The target is the capsular polysaccharide assembling protein CapF C-terminal domain-containing protein from Candidatus Magasanikbacteria.

Target sequence: MDQEPIVHIPKEEEPTNAHANHFLQIFLFVDDASKTGRVLSTAKIGEVYMSRLTIEPGIVTGNLYSKETNIMFFVERGSVIAEFEHIETKVRKHIEMKPGKNAVHVFPYVARAIKNVGHNEAVLIFFSNRRLRSGDDFEYLLV

Starting minibinder sequence: MTKEEQIEELIRRYEALSEEAREYQEAKEEVEKGDESEEAKERKKIAINQAMAFISFQQFLIEEKIKKILQ

Every structure and every effect on binding described here comes from computation, not from experiment.

The first variant carries p.Ile48Arg, in the binder's second helix, where Ile48 makes no steady contact with the target. Modelled in complex with the target, it is seemingly a stronger binder than the starting design and becomes the reference, the design to beat. Arg48 makes no steady contact either, so the contacts do not explain the gain.

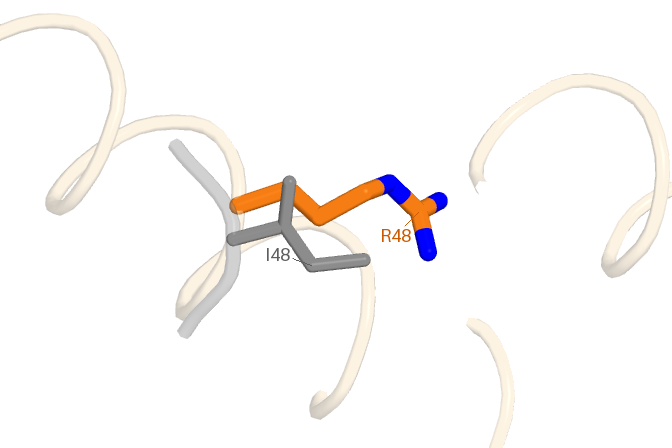
The binder's p.Ile48Arg swap, with the old side chain gray and the new one orange; target residues, blue in these close-ups, are too distant to appear. The close-ups each come from a single predicted structure, whose polar contacts are dashed; a bond that most other predictions lack is treated as absent in the text.

The next variant pairs p.Gln50Asn with p.Leu61Ile, both in the second helix. Gln50 rests against the target's Phe74, and Leu61 against its Asn129. With these swaps, affinity will probably decrease, so the reference stands. Both new residues keep the old partners, and the binder's Ile46 gains the target's Pro99. The shorter amide or the differently branched isoleucine may fit less well, but the contacts show no clear cause.

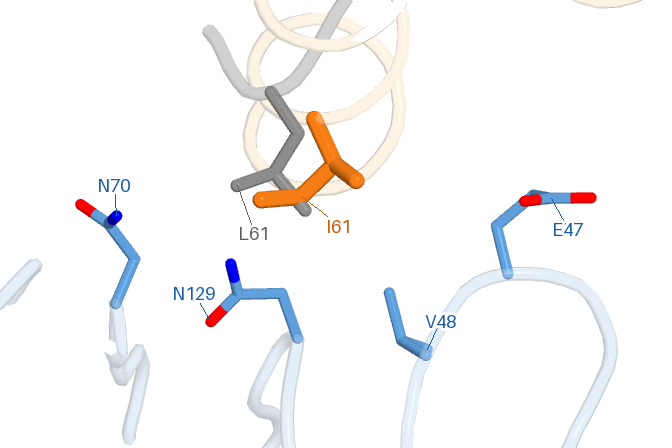
The binder's p.Leu61Ile swap beside target residues Glu47, Val48, Asn70 and Asn129.

Now p.Arg13Tyr, in the first helix, joins p.Phe60Thr, in the second. Arg13 only grazes the target's Glu47, while Phe60 lies against its Asn70, His105 and Phe107. The predicted binding call is a large loss. The variant has no reliable placement on the target. Threonine probably cannot cover the surface that the ring did, though the loss of a positive charge near Glu47 may also matter.

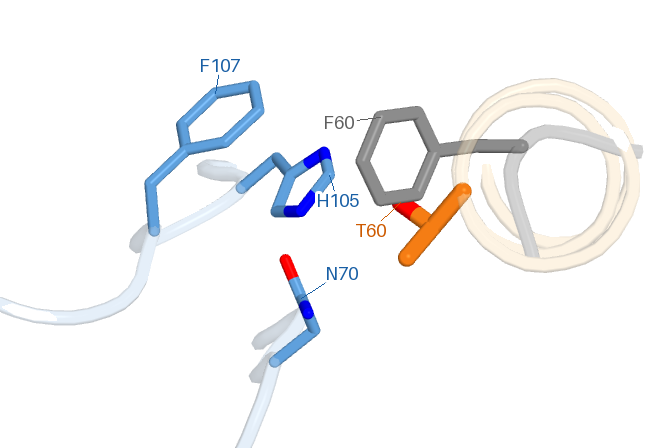
The binder's p.Phe60Thr swap, laid onto the reference pose, with target residues Asn70, His105 and Phe107.

The swap p.Phe57Ile comes alone. In the middle of the binder's contact face, Phe57 touches the target's Asn70, Ile71, Met72, His105, Phe127 and Ser128. All told, this variant is predicted to bind far more weakly. No convincing complex forms in the model. Isoleucine is still hydrophobic, which suggests that this site needs the size and flat shape of the ring as well.

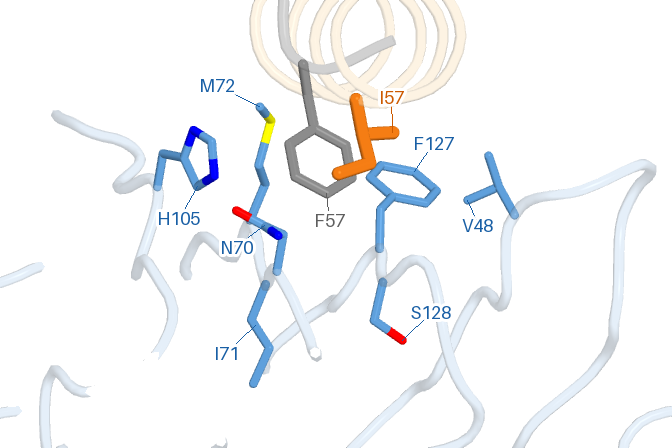
The binder's p.Phe57Ile swap among target residues including Asn70, Met72, His105 and Phe127.

Another variant combines p.Phe57Tyr with p.Leu61Gln, changing that same ring and the leucine beside the target's Asn129. Its modelled interface binds far worse, and its position on the target is uncertain. Tyrosine may bring a hydroxyl into a site with no room or partner for one, but glutamine also replaces a hydrophobic side chain, and the effects cannot be separated.

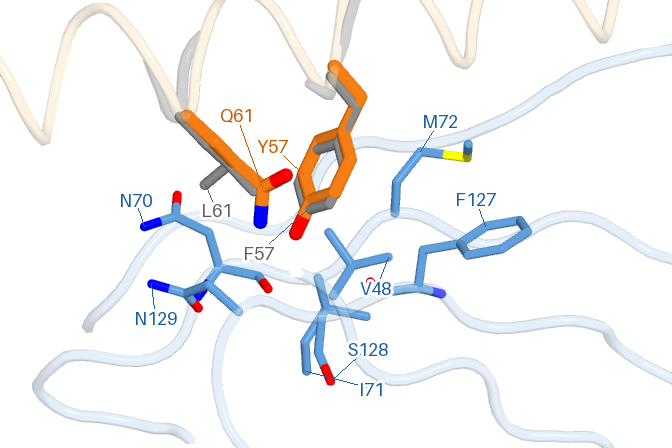
The binder's p.Phe57Tyr and p.Leu61Gln swaps, laid onto the reference pose, near target residues including Met72, Phe127 and Asn129.

Next come p.Phe54Leu and p.Phe57Met. The binder's Phe54, a helical turn from Phe57, meets the target's Val48, Met72 and Phe127, sharing the last two with its neighbor. In the modelled complex, this variant is seemingly a much weaker binder. It finds no dependable pose. Both replacements are nonpolar, but together they probably fill this patch less well than a pair of rigid rings.

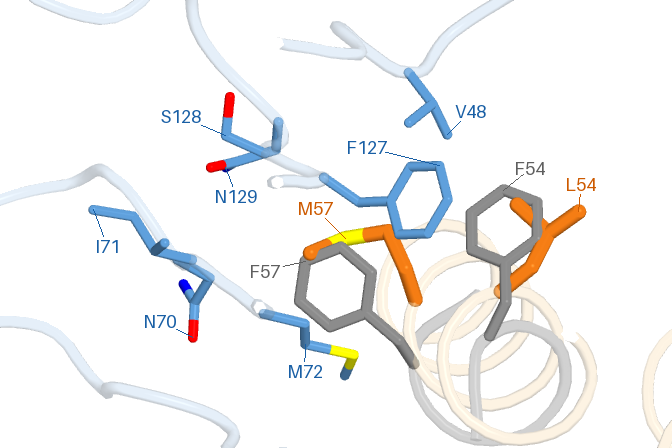
The binder's p.Phe54Leu and p.Phe57Met swaps with target residues including Val48, Met72 and Phe127.

The swap p.Gln50Asn returns, this time with p.Ala53Thr. Gln50 leans on the target's Phe74, and the small Ala53 just brushes its Met72 and Ala103. Affinity will probably increase with this pair, and the variant becomes the reference. Thr53 nestles against the target's Phe74, Ala103 and Phe127, plausibly filling space that alanine left open, while Asn50 keeps Phe74 and adds a hydrogen bond to the target's Glu76.

The pose also shifts. The binder's Ile46, Asn49 and Ser56 gain the target's Pro99, Gly100 and Met72, respectively, while its Phe54 leaves Met72 and its Phe57 leaves the target's Asn70 and Ile71.

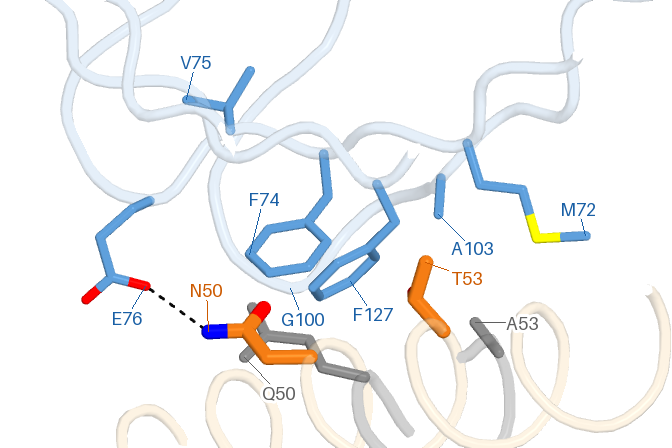
The binder's p.Gln50Asn and p.Ala53Thr swaps with target residues including Phe74, Glu76, Ala103 and Phe127.

On this new reference, p.Ser56Leu accompanies p.Phe57Arg. Ser56 touches the target's Met72, and Phe57 now lies among its Val48, Met72, Phe127, Ser128 and Asn129. The computed binding call is a large loss, with no trustworthy pose. Arginine likely suits this largely nonpolar site poorly, as burying a charge is costly, and leucine may crowd the space that serine occupied.

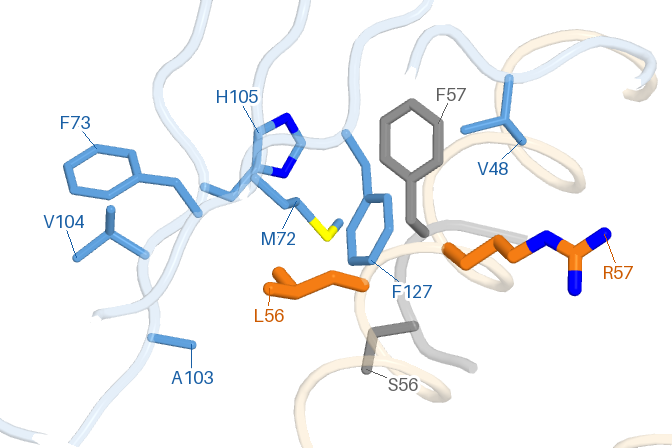
The binder's p.Ser56Leu and p.Phe57Arg swaps, laid onto the reference pose, near target residues including Met72, His105 and Phe127.

The single swap p.Asn50Gln restores the original residue where Asn50 touches the target's Phe74 and hydrogen-bonds to its Glu76. All told, the variant is predicted to bind about as strongly, so the reference keeps Asn50. Gln50 retains Phe74 without the hydrogen bond, and the binder's Lys45 gains the target's Gly100. The bond therefore looks dispensable, which points to Thr53 as the main source of the earlier gain.

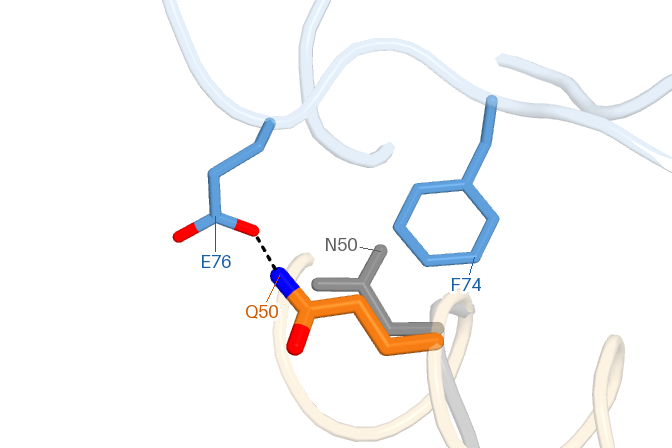
The binder's p.Asn50Gln swap beside target residues Phe74 and Glu76.

With p.Phe60Ala, the change falls on the ring that rests against the target's Asn70 and His105. The modelled interface binds far worse, and the binder can no longer be placed with confidence. Since this swap comes alone, it suggests that the ring supplies packing that a methyl group cannot replace.

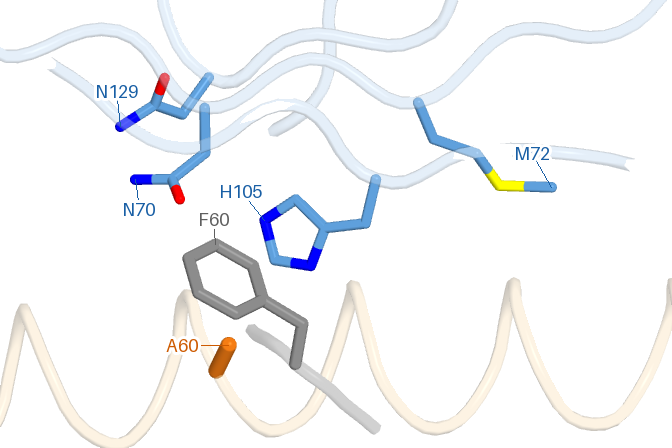
The binder's p.Phe60Ala swap near target residues Asn70, Met72, His105 and Asn129.

At the same position, p.Phe60Tyr adds a hydroxyl to the ring beside the target's Asn70 and His105. Modelled with the target, this variant is seemingly a far weaker binder. Tyr60 touches the target's His105 and Phe107 but loses Asn70. Elsewhere, the binder's Thr53 trades the target's Phe74 for Met72, Phe57 regains Asn70 and Ile71, Asn49 leaves Gly100, and Asn50 loses its bond to Glu76. The hydroxyl may nudge the helix out of its better seating, so an aromatic ring alone is apparently not enough.

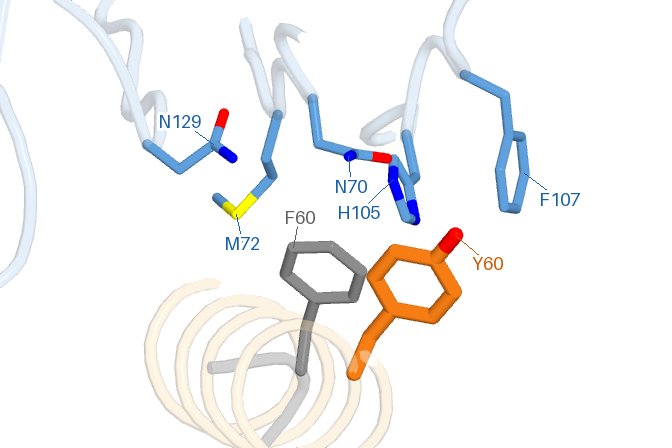
The binder's p.Phe60Tyr swap with target residues including Asn70, His105 and Phe107.

The pair p.Asn49Asp and p.Lys65Gln alters opposite ends of the contact face. Asn49 touches the target's Gly100 and hydrogen-bonds to the backbone of its Asn102, while Lys65 forms a salt bridge with its Glu47. With both swaps, affinity will probably fall sharply. No pose is well supported. Aspartate lacks asparagine's hydrogen-bond donor and glutamine lacks lysine's charge, so either or both could be responsible.

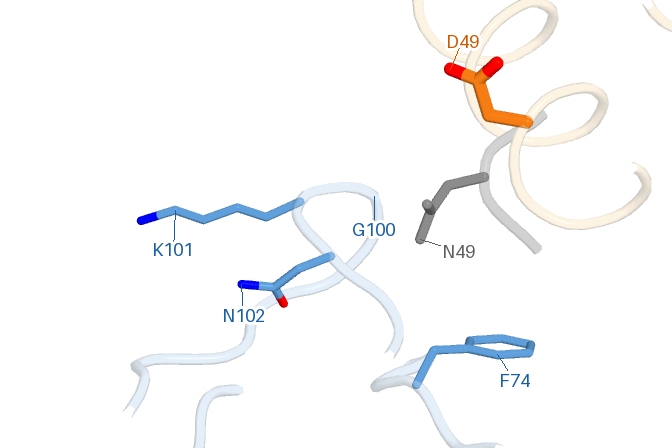
The binder's p.Asn49Asp swap near target residues Phe74, Gly100, Lys101 and Asn102.

In the following variant, p.Asn49His comes with p.Phe57Ser. Asn49 meets the target's loop at Gly100 and Asn102, and Phe57 covers the patch around its Met72 and Phe127. The binding call is a large predicted loss, and the model settles on no reliable arrangement. Serine probably leaves the ring's site mostly empty, in line with the other swaps there, so little can be concluded about histidine.

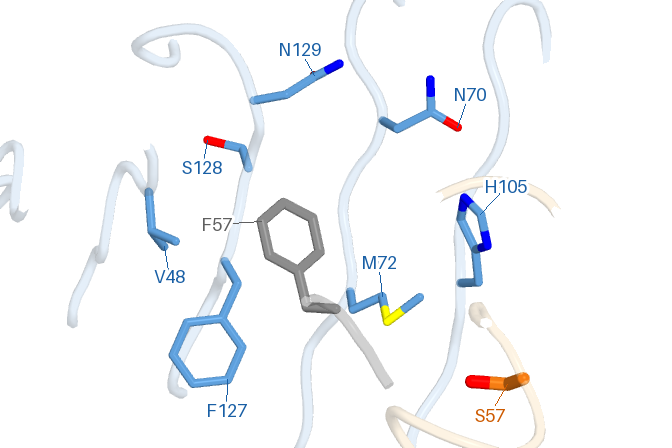
The binder's p.Phe57Ser swap, laid onto the reference pose, among target residues including Val48, Met72 and Phe127.

The swap p.Asn49Asp is then combined with p.Phe54Ala. Asn49 holds the same target loop, and Phe54 sits against the target's Val48 and Phe127. All told, this variant is expected to bind far more weakly. Its placement is unresolved. Alanine gives up hydrophobic bulk, but aspartate at 49 also appears in an earlier large loss, so the cost cannot be assigned to either.

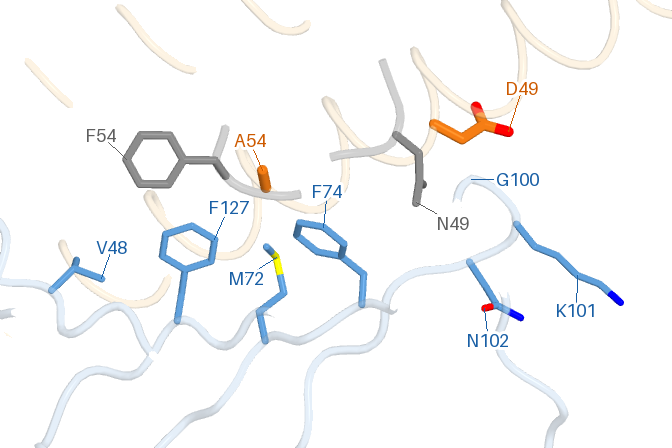
The binder's p.Asn49Asp and p.Phe54Ala swaps with target residues including Val48, Gly100, Asn102 and Phe127.

Next, p.Phe54Tyr and p.Lys65Phe change the ring on the target's Val48 and Phe127 and the lysine paired with its Glu47. The modelled interface binds far worse, without a credible pose. Phenylalanine cannot form the salt bridge, and tyrosine brings a polar group to a nonpolar patch; both are plausible causes.

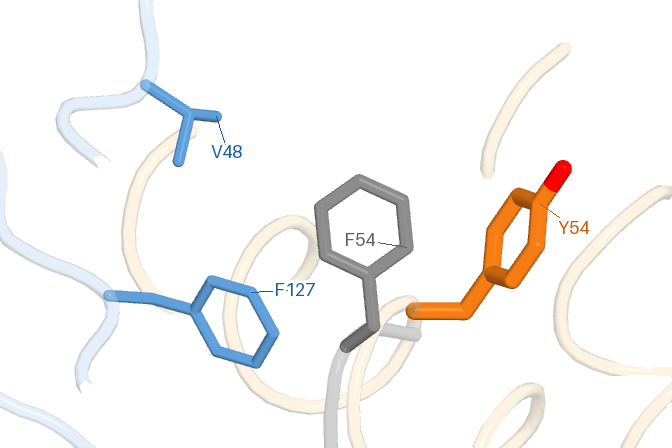
The binder's p.Phe54Tyr swap, laid onto the reference pose, beside target residues Val48 and Phe127.

A further variant carries p.Val31Ile in the first helix and p.Gln58Arg in the second. Neither Val31 nor Gln58 has a steady target contact. Modelled in complex, it is seemingly a stronger binder and becomes the reference. Ile31 still makes no steady contact, and Arg58 only skims the target's Val48. Added positive charge near the target's Glu47 might help, as might better packing within the binder, but the contacts do not settle it.

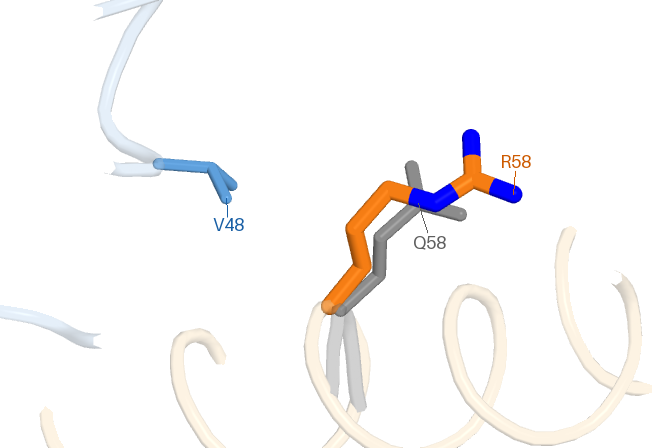
The binder's p.Gln58Arg swap near the target's Val48.

The swaps p.Tyr14Phe, in the first helix, and p.Met52Leu, in the second, also replace residues with no steady target contact. Affinity will probably stay put, and the reference is unchanged. Neither new residue engages the target, which fits the picture of conservative changes outside the contact face.

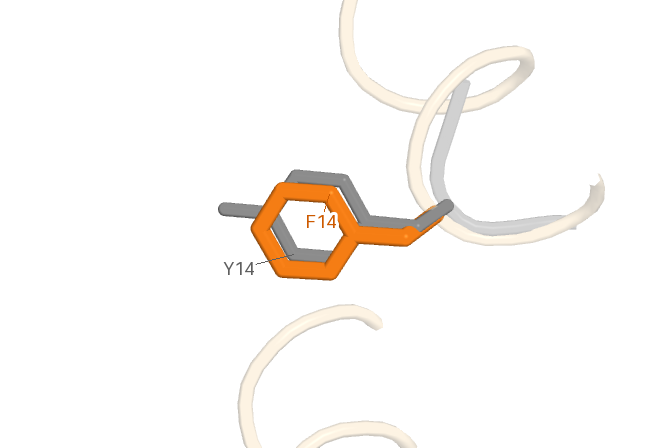
The binder's p.Tyr14Phe swap, with no target residue near enough to be drawn.

The best design overall carries p.Val31Ile, p.Ile48Arg, p.Gln50Asn, p.Ala53Thr and p.Gln58Arg. It has a confidently modelled interface and is predicted to bind far better than the starting design.

Final sequence: MTKEEQIEELIRRYEALSEEAREYQEAKEEIEKGDESEEAKERKKIARNNAMTFISFRQFLIEEKIKKILQ

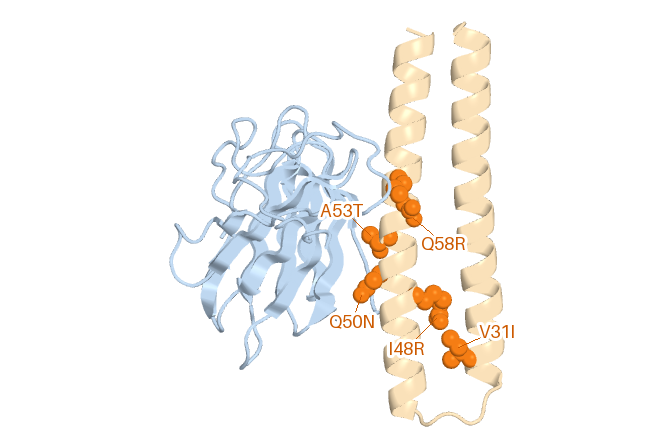
The final complex, with the target pale blue, the binder pale orange and the side chains that differ from the start as orange spheres.

For this target, the predictions favor a helix that lays phenylalanines across the exposed strands. The binder's Phe57 covers the target's Val48, Met72, Phe127, Ser128 and Asn129, and its Phe60 covers Asn70, Met72 and His105. Single swaps support both rings. The binder's Phe54, against the target's Val48 and Phe127, also looks worth keeping, though it changes only alongside other residues. Every variant with a smaller, aliphatic, charged or tyrosine side chain at these positions fares much worse in the models.

Beside the rings, the predictions favor threonine over alanine at binder position 53, to reach the target's Phe74, Ala103 and Phe127. With Thr53 present, either asparagine or glutamine serves at 50, and the small Ser56 sits against the target's Met72.

At the edges, the favored design keeps Ile46 and Asn49 on the target's loop around Gly100, and Leu61 and the positive Lys65 at its Glu47. Paired swaps argue, less firmly, against replacing Asn49, Leu61 or Lys65. Arg48, and Ile31 together with Arg58, bring predicted gains with little direct contact, so the margins are worth exploring while the phenylalanines stay in place.